Side-chain changes in a nanobody designed against RsfS

The target was the ribosomal silencing factor RsfS from Peptoclostridium.

Target sequence: MNDEIRSLVKTIYESIDDKLGEDIKILNLSGLSPIADYFVIATAGSDRQAKAIVKEIEDNLAKRGVFARGREGLASAAWILLDFGDIIVHIFKGEERKFYDLERIWKDAKDEKIENL

Starting nanobody, numbered sequentially rather than by an antibody scheme: QVQLQESGGGLVQAGGSLRLSCAASGSSFIIIAMDWDRQAPGKQRELVATINNGGDTRYADSVKGRFTISRDNAKNTVYLQMNSLKPEDTAVYYCNALTSDIYGIVSEYWGQGTQVTVSS

Structure prediction before any mutation:
Amino acid sequence: MNDEIRSLVKTIYESIDDKLGEDIKILNLSGLSPIADYFVIATAGSDRQAKAIVKEIEDNLAKRGVFARGREGLASAAWILLDFGDIIVHIFKGEERKFYDLERIWKDAKDEKIENL
Amino acid sequence: QVQLQESGGGLVQAGGSLRLSCAASGSSFIIIAMDWDRQAPGKQRELVATINNGGDTRYADSVKGRFTISRDNAKNTVYLQMNSLKPEDTAVYYCNALTSDIYGIVSEYWGQGTQVTVSS
């Protein structure tokens, strides 16, 4: 279970990186949330790039039989949320990431490094 | 769940003022941001003003200098002070909240809207 979730986080990270997503952060929510184990947070420079990132994530996870339970365009689509259950992906357009400051709200979560997965 | 209750809409003459209120209630949640949006007949809904968790604000260009968003954290209430109203401000105004619960679930909630009508 935990190894599969970590592998999925790696796939999500690589999907974002392949589409040139910026400032990818992985927050480990173990002990803070009984539902989600990880947030993956990244910045896209444009609407087109955000959509490409989302598609790459969904396509690569679908190859492994994993599908989003939901996809939401929050804040007039400035913030895309992909809900994979144990992993929640947050893609912010441009400066919206700093404005909503999800990382400050969840500052007690462990900043997980990709090399430790 | 979070419930949003809007109030303060009505009819006002051009040049007048109104103050809209939106009270958020429900069980354990953190407000990430609250917005006022509006929709005029035959137009798309547009963002008017937003205020984030830290108190930073943003405004649509069409309302800058005339409208002010603010909040009262003790009451979980956000306000929109609308001054120097124009007929083109006529719309249904909607309150919106982005929330996080203690489990990290982010949700978006909308109010039912309040009518603002600005007459010449």

Every structure and effect on binding described here came from a predictive model and is best read as an educated guess, since nothing was measured.

The first variant changed the nanobody's Asn52 to Trp and Arg58 to Asn, and it underperformed the starting design in silico. Both CDR2 residues had rested against the target's Phe99, with Asn52 hydrogen bonding to its backbone and Arg58 also forming a salt bridge with the target's Glu96. The variant could not be placed reliably. Crowding by tryptophan or loss of the charge pair could have been responsible, and the start remained the working design.

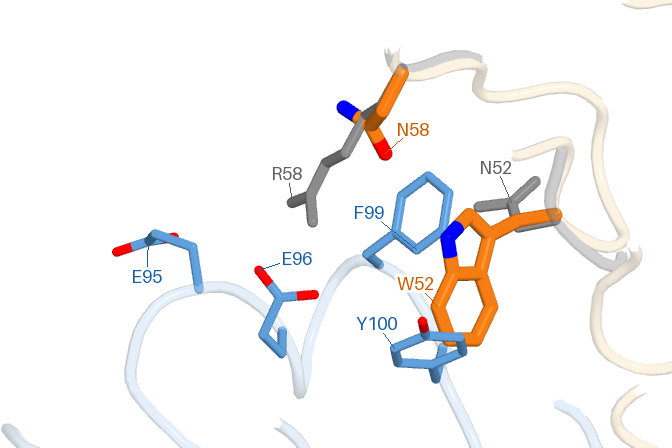
Asn52 to Trp and Arg58 to Asn, overlaid on the earlier pose near the target's Glu96 and Phe99, with old side chains gray, new ones orange and target residues blue. The close-ups each come from a single predicted structure, whose polar contacts are dashed; the text goes by what most predictions agree on, which may be fewer bonds.

Changing Asn52 to Ser alone made no appreciable difference in silico. Serine still lay against the target's Phe99 but lacked the backbone hydrogen bond, while the nanobody's Ile30 gained contact with the target's Ile105. The bond appeared dispensable, but the change was not kept.

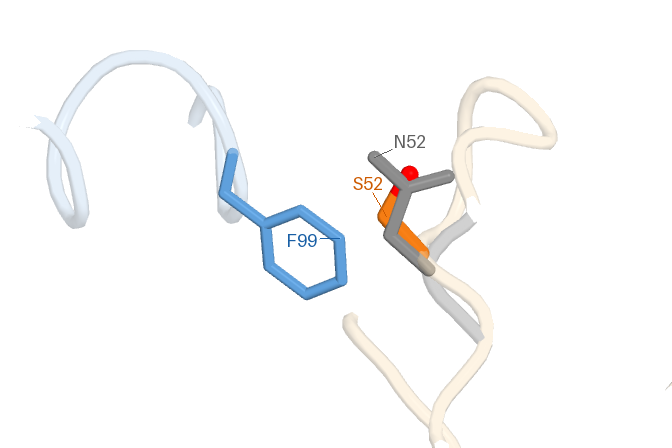
Asn52 to Ser beside the target's Phe99.

With Val106 to Trp in CDR3, the nanobody underperformed the working design. Valine had sat on a hydrophobic patch formed by the target's Leu74, Trp79 and Leu81. No dependable pose emerged with tryptophan, suggesting that its large, rigid ring did not fit there.

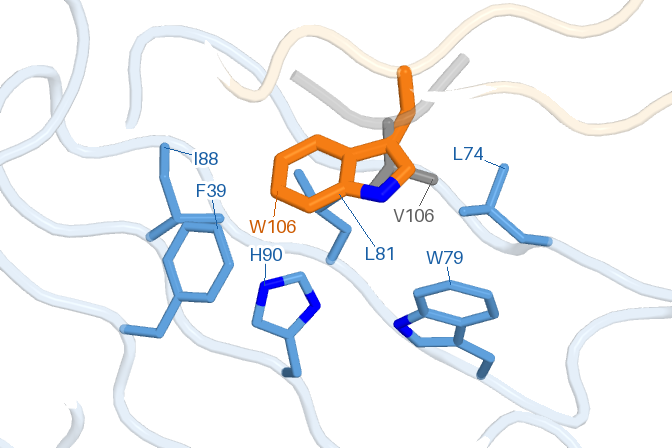
Val106 to Trp among the target's Leu74, Trp79 and Leu81.

Val106 to Ile performed on a par with the working design. Isoleucine kept the contacts with the target's Trp79 and Leu81, but both it and the nanobody's Glu108 lost touch with the target's Leu74. The nanobody's Ile30 again reached the target's Ile105. An extra carbon seemed tolerable without being useful, and valine stayed.

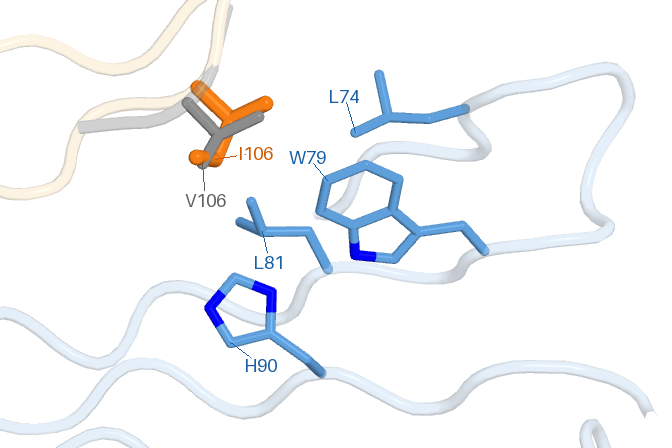
Val106 to Ile near the target's Leu74, Trp79 and Leu81.

A variant combining Ile32 to Arg with Val106 to Gly underperformed in silico. Ile32, in CDR1, had nestled against the target's Trp79, Tyr100 and Ile105. One change put a charge on this largely nonpolar surface, and the other removed the side chain covering the patch beside Trp79. Either could explain why the model found no convincing arrangement.

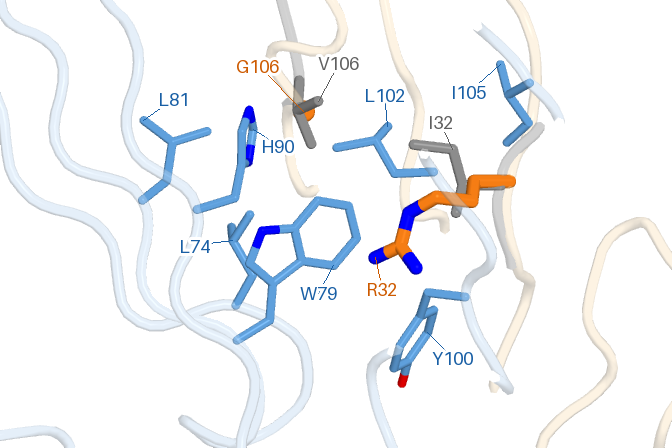
Ile32 to Arg and Val106 to Gly, overlaid on the earlier pose near the target's Leu74, Trp79, Tyr100 and Ile105.

Ser100 to Val, in CDR3, also underperformed. Serine had only grazed the target's Trp106, yet with valine the binding pose became uncertain. So light a contact did not explain the result, although the lost hydroxyl may have mattered to the loop itself.

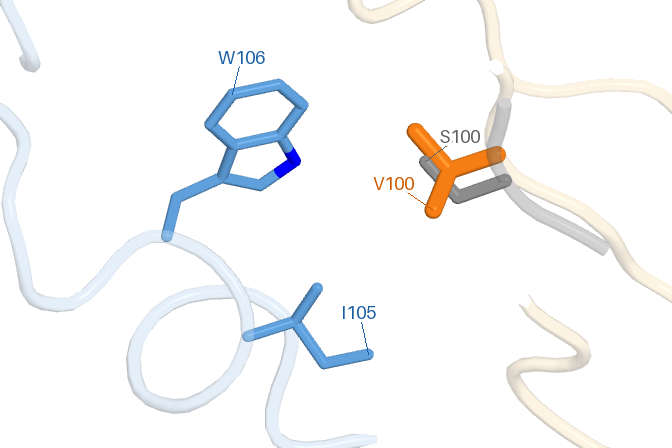
Ser100 to Val near the target's Ile105 and Trp106.

The change of Leu98 to Pro likewise underperformed the working design. This CDR3 leucine had pressed against the target's Leu74, Trp79 and Tyr100, and the variant had no trustworthy placement. Proline has less reach, lacks a backbone NH and restricts the chain, so it may have disturbed both the packing and the base of the loop.

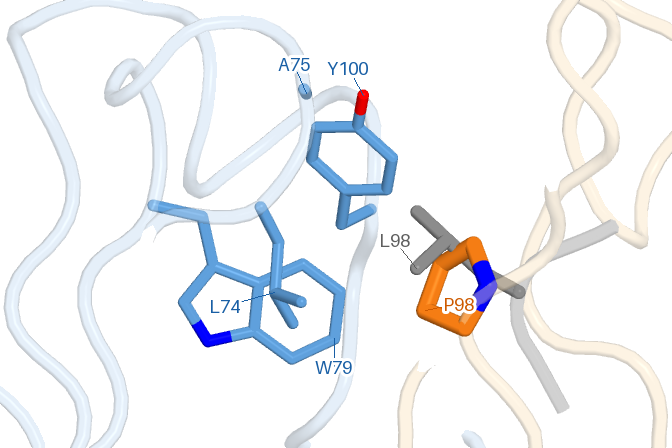
Leu98 to Pro near the target's Leu74, Trp79 and Tyr100.

Together, Gly104 to His and Val106 to Thr outperformed the starting design in silico. Glycine had brushed the target's Phe39 and Trp106, whereas histidine brushed its Ile35. Threonine, shaped much like valine but bearing a hydroxyl, stayed against the target's Trp79 and hydrogen bonded to its Glu72, though it no longer packed against Leu74 or Leu81.

The surrounding contacts shifted too. The nanobody's Asn53, Ile102 and Ile105 gained packing against the target's Arg104, Pro34 and Leu81, respectively. The nanobody's Ile32 and Leu98 left the target's Tyr100, and Leu98 also left Leu74. The new hydrogen bond was a plausible contributor, but neither change was tried alone. Both were carried into the new working design.

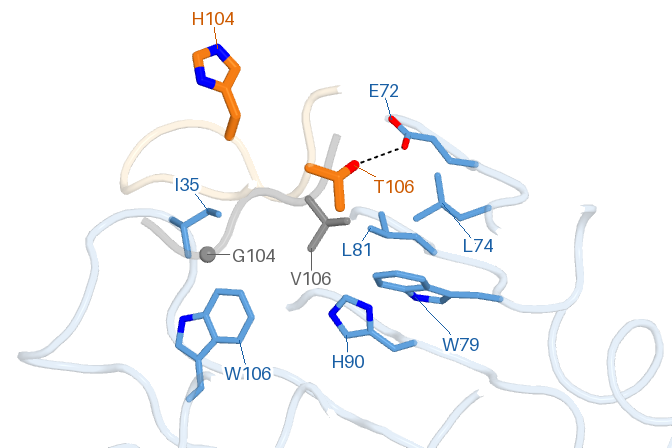
Gly104 to His and Val106 to Thr near the target's Ile35, Glu72 and Trp79.

Ser100 to Leu paired with Ile105 to Met underperformed this design by a wide margin. Serine had only skimmed the target's Ile35 and Trp106, but the nanobody's Ile105 had been well seated among the target's Ile35, Leu81, Asp83 and Ile88. The model could not settle on a complex. Flexible methionine may have filled that site poorly, or leucine, like valine earlier, may have been unsuitable at position 100.

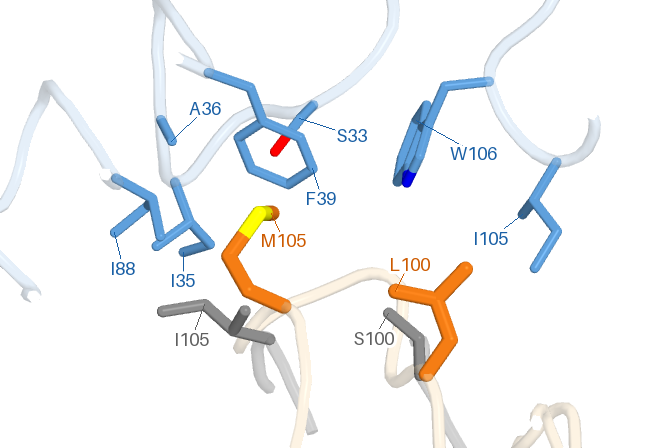
Ser100 to Leu and Ile105 to Met near the target's Ile35, Ile88 and Trp106.

Ser100 to Thr outperformed the working design and was adopted. Threonine made only glancing contact with the target's Trp106, and the nanobody's Asn53 lost its hydrogen bond and packing with the target's Arg104, so the contacts did not account for the gain. Since similarly shaped valine had done poorly, a hydroxyl may have been what this position needed, although valine was tried in an earlier background.

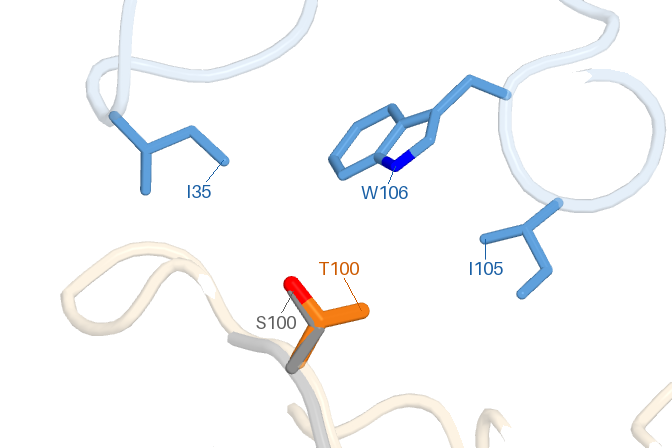
Ser100 to Thr near the target's Ile35 and Trp106.

When Asn52 to Ser was tried in this new setting, it outperformed the working design in silico and was retained. Serine again gave up the backbone hydrogen bond while staying against the target's Phe99. This time the nanobody's Asn53 recovered its hydrogen bond to the target's Arg104, and its Asp56 came to rest on Phe99. The smaller residue may have let CDR2 settle more favorably, a benefit that apparently depended on the intervening CDR3 changes.

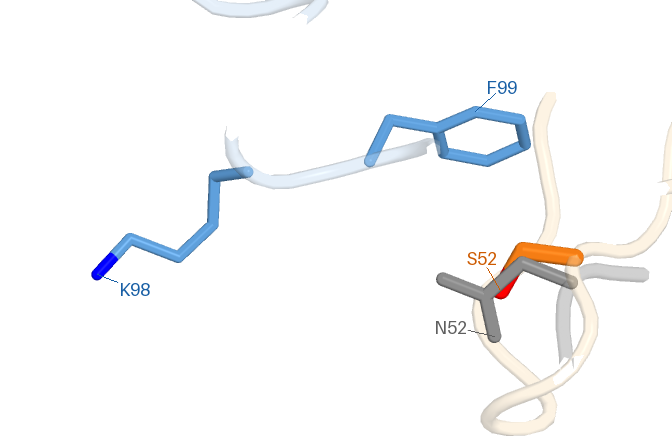
Asn52 to Ser near the target's Lys98 and Phe99.

Thr57 to Asp with Arg58 to Phe underperformed severely. Thr57 had scarcely reached the target's Phe99, whereas Arg58 had lain against it while pairing with the target's Glu96. No credible pose remained. Removing a positive charge and adding a negative one near that glutamate was probably unfavorable, though the two effects could not be separated.

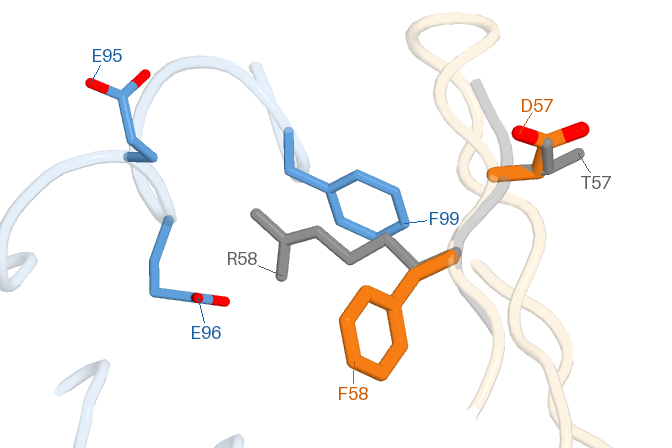
Thr57 to Asp and Arg58 to Phe, overlaid on the earlier pose near the target's Glu96 and Phe99.

On its own, Asn53 to Ile greatly underperformed the working design. Isoleucine preserved the contact with the target's Ile105 but could not hydrogen bond to its Arg104. In CDR3, Ile102 lost the target's Pro34, Ile105 lost its Asp83, and Thr106 lost the bond to its Glu72. Because the earlier gain from Ser100 to Thr had come despite losing the Arg104 bond, this wider loosening may have mattered more than that bond alone.

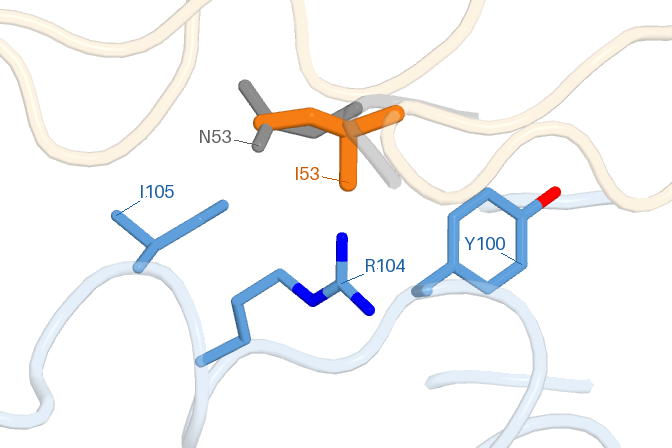
Asn53 to Ile near the target's Tyr100, Arg104 and Ile105.

Enlarging Ala33 to Leu in CDR1 gave a variant that underperformed in silico. Both residues lay against the target's Tyr100, so leucine found no new partner, while the nanobody's Ile105 lost contact with the target's Asp83. The added bulk may have nudged the nanobody out of position.

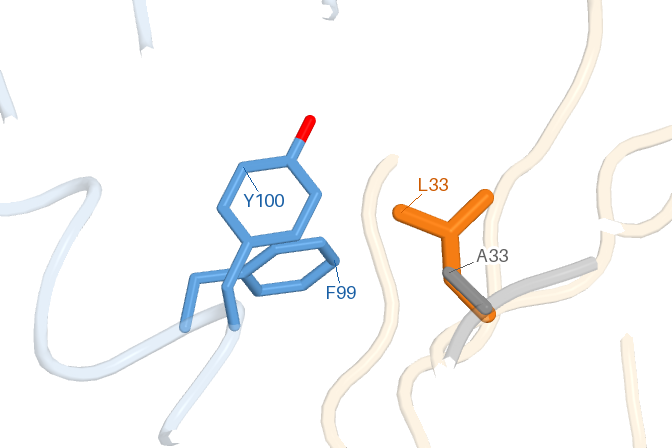
Ala33 to Leu beside the target's Phe99 and Tyr100.

A large drop followed Ser52 to Tyr with Arg58 to Tyr, which underperformed the working design. Both original residues had touched the target's Phe99, and arginine had supplied the salt bridge to its Glu96. As in the first variant, an aromatic ring at position 52 accompanied the loss of that arginine, and the pose was unresolved. Crowding and the missing charge remained equally possible causes.

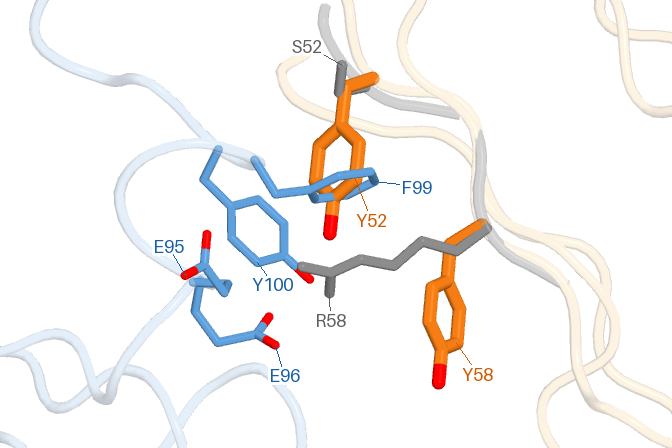
Ser52 to Tyr and Arg58 to Tyr, overlaid on the earlier pose near the target's Glu96 and Phe99.

Gly54 to Glu, in CDR2, underperformed as well. Glycine had hardly met the target's Arg104, whereas glutamate lay against it and formed a salt bridge. The nanobody's Ile102 gained a backbone hydrogen bond to the target's Ser33 and yielded its contact with Pro34 to the nanobody's Tyr103. These contacts did not explain the decline. Possibly the turn needed glycine's flexibility, and an exposed salt bridge was too little compensation.

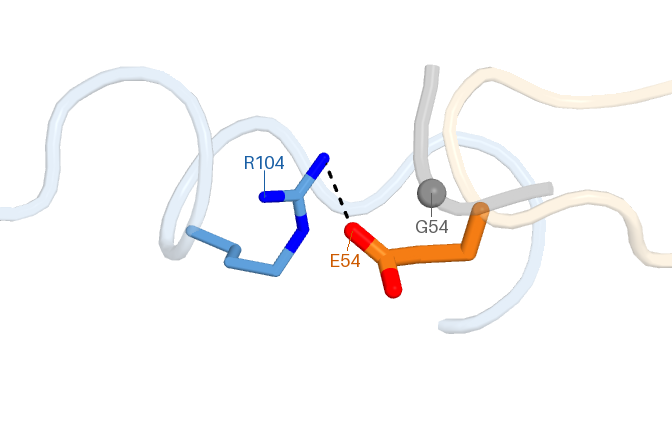
Gly54 to Glu beside the target's Arg104.

Ile32 to Gly combined with Arg58 to Pro underperformed heavily in silico. The changes removed the side chain resting on the target's Trp79 and Ile105, along with the one engaging its Glu96 and Phe99, and proline may also have distorted the backbone. The variant could not be positioned with any assurance, and neither change could be singled out.

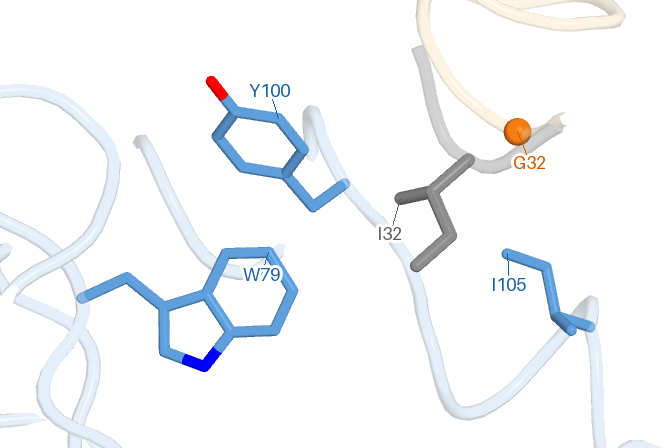
Ile32 to Gly, overlaid on the earlier pose near the target's Trp79, Tyr100 and Ile105.

The best design overall therefore carried Asn52 to Ser, Ser100 to Thr, Gly104 to His and Val106 to Thr. It far outperformed the start in silico, although its predicted interface was only moderately certain.

Final sequence: QVQLQESGGGLVQAGGSLRLSCAASGSSFIIIAMDWDRQAPGKQRELVATISNGGDTRYADSVKGRFTISRDNAKNTVYLQMNSLKPEDTAVYYCNALTTDIYHITSEYWGQGTQVTVSS

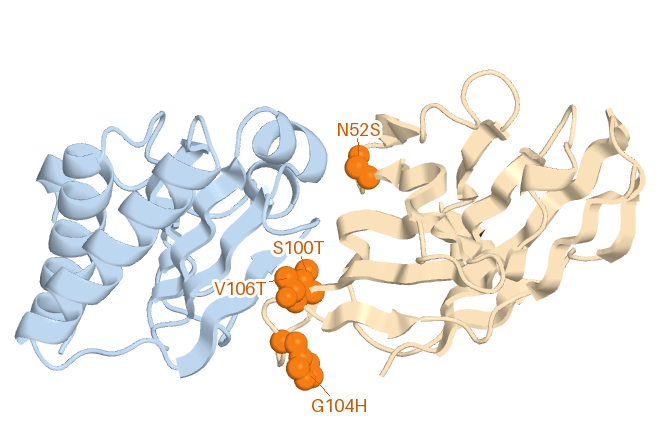
The whole final complex, with the target pale blue, the nanobody pale orange and the side chains that differ from the start as orange spheres.

On the target's nonpolar surface, the predictions favored aliphatic nanobody side chains of modest size: Ile32 and Leu98 on Trp79, Ala33 on Tyr100, Ile102 on Pro34, and Ile105 among Ile35, Leu81 and Ile88. They also favored polar partners for nearby target charges, with the nanobody's Arg58 at Glu96, Asn53 at Arg104 and Thr106 at Glu72. A small serine suited position 52 beside the target's Phe99 once CDR3 had changed, and threonine suited position 100. Thr106 and His104 were supported only as a pair.

The predictions disfavored leucine at nanobody position 33, isoleucine at 53, glutamate at 54, proline at 98, valine at 100 and tryptophan at 106. Every variant that replaced Ile32 or Arg58, or put an aromatic ring at 52, also underperformed, though always alongside another change. Overall, the modelled interface rewarded small adjustments that preserved packing and polar pairing more than it did extra hydrophobic bulk.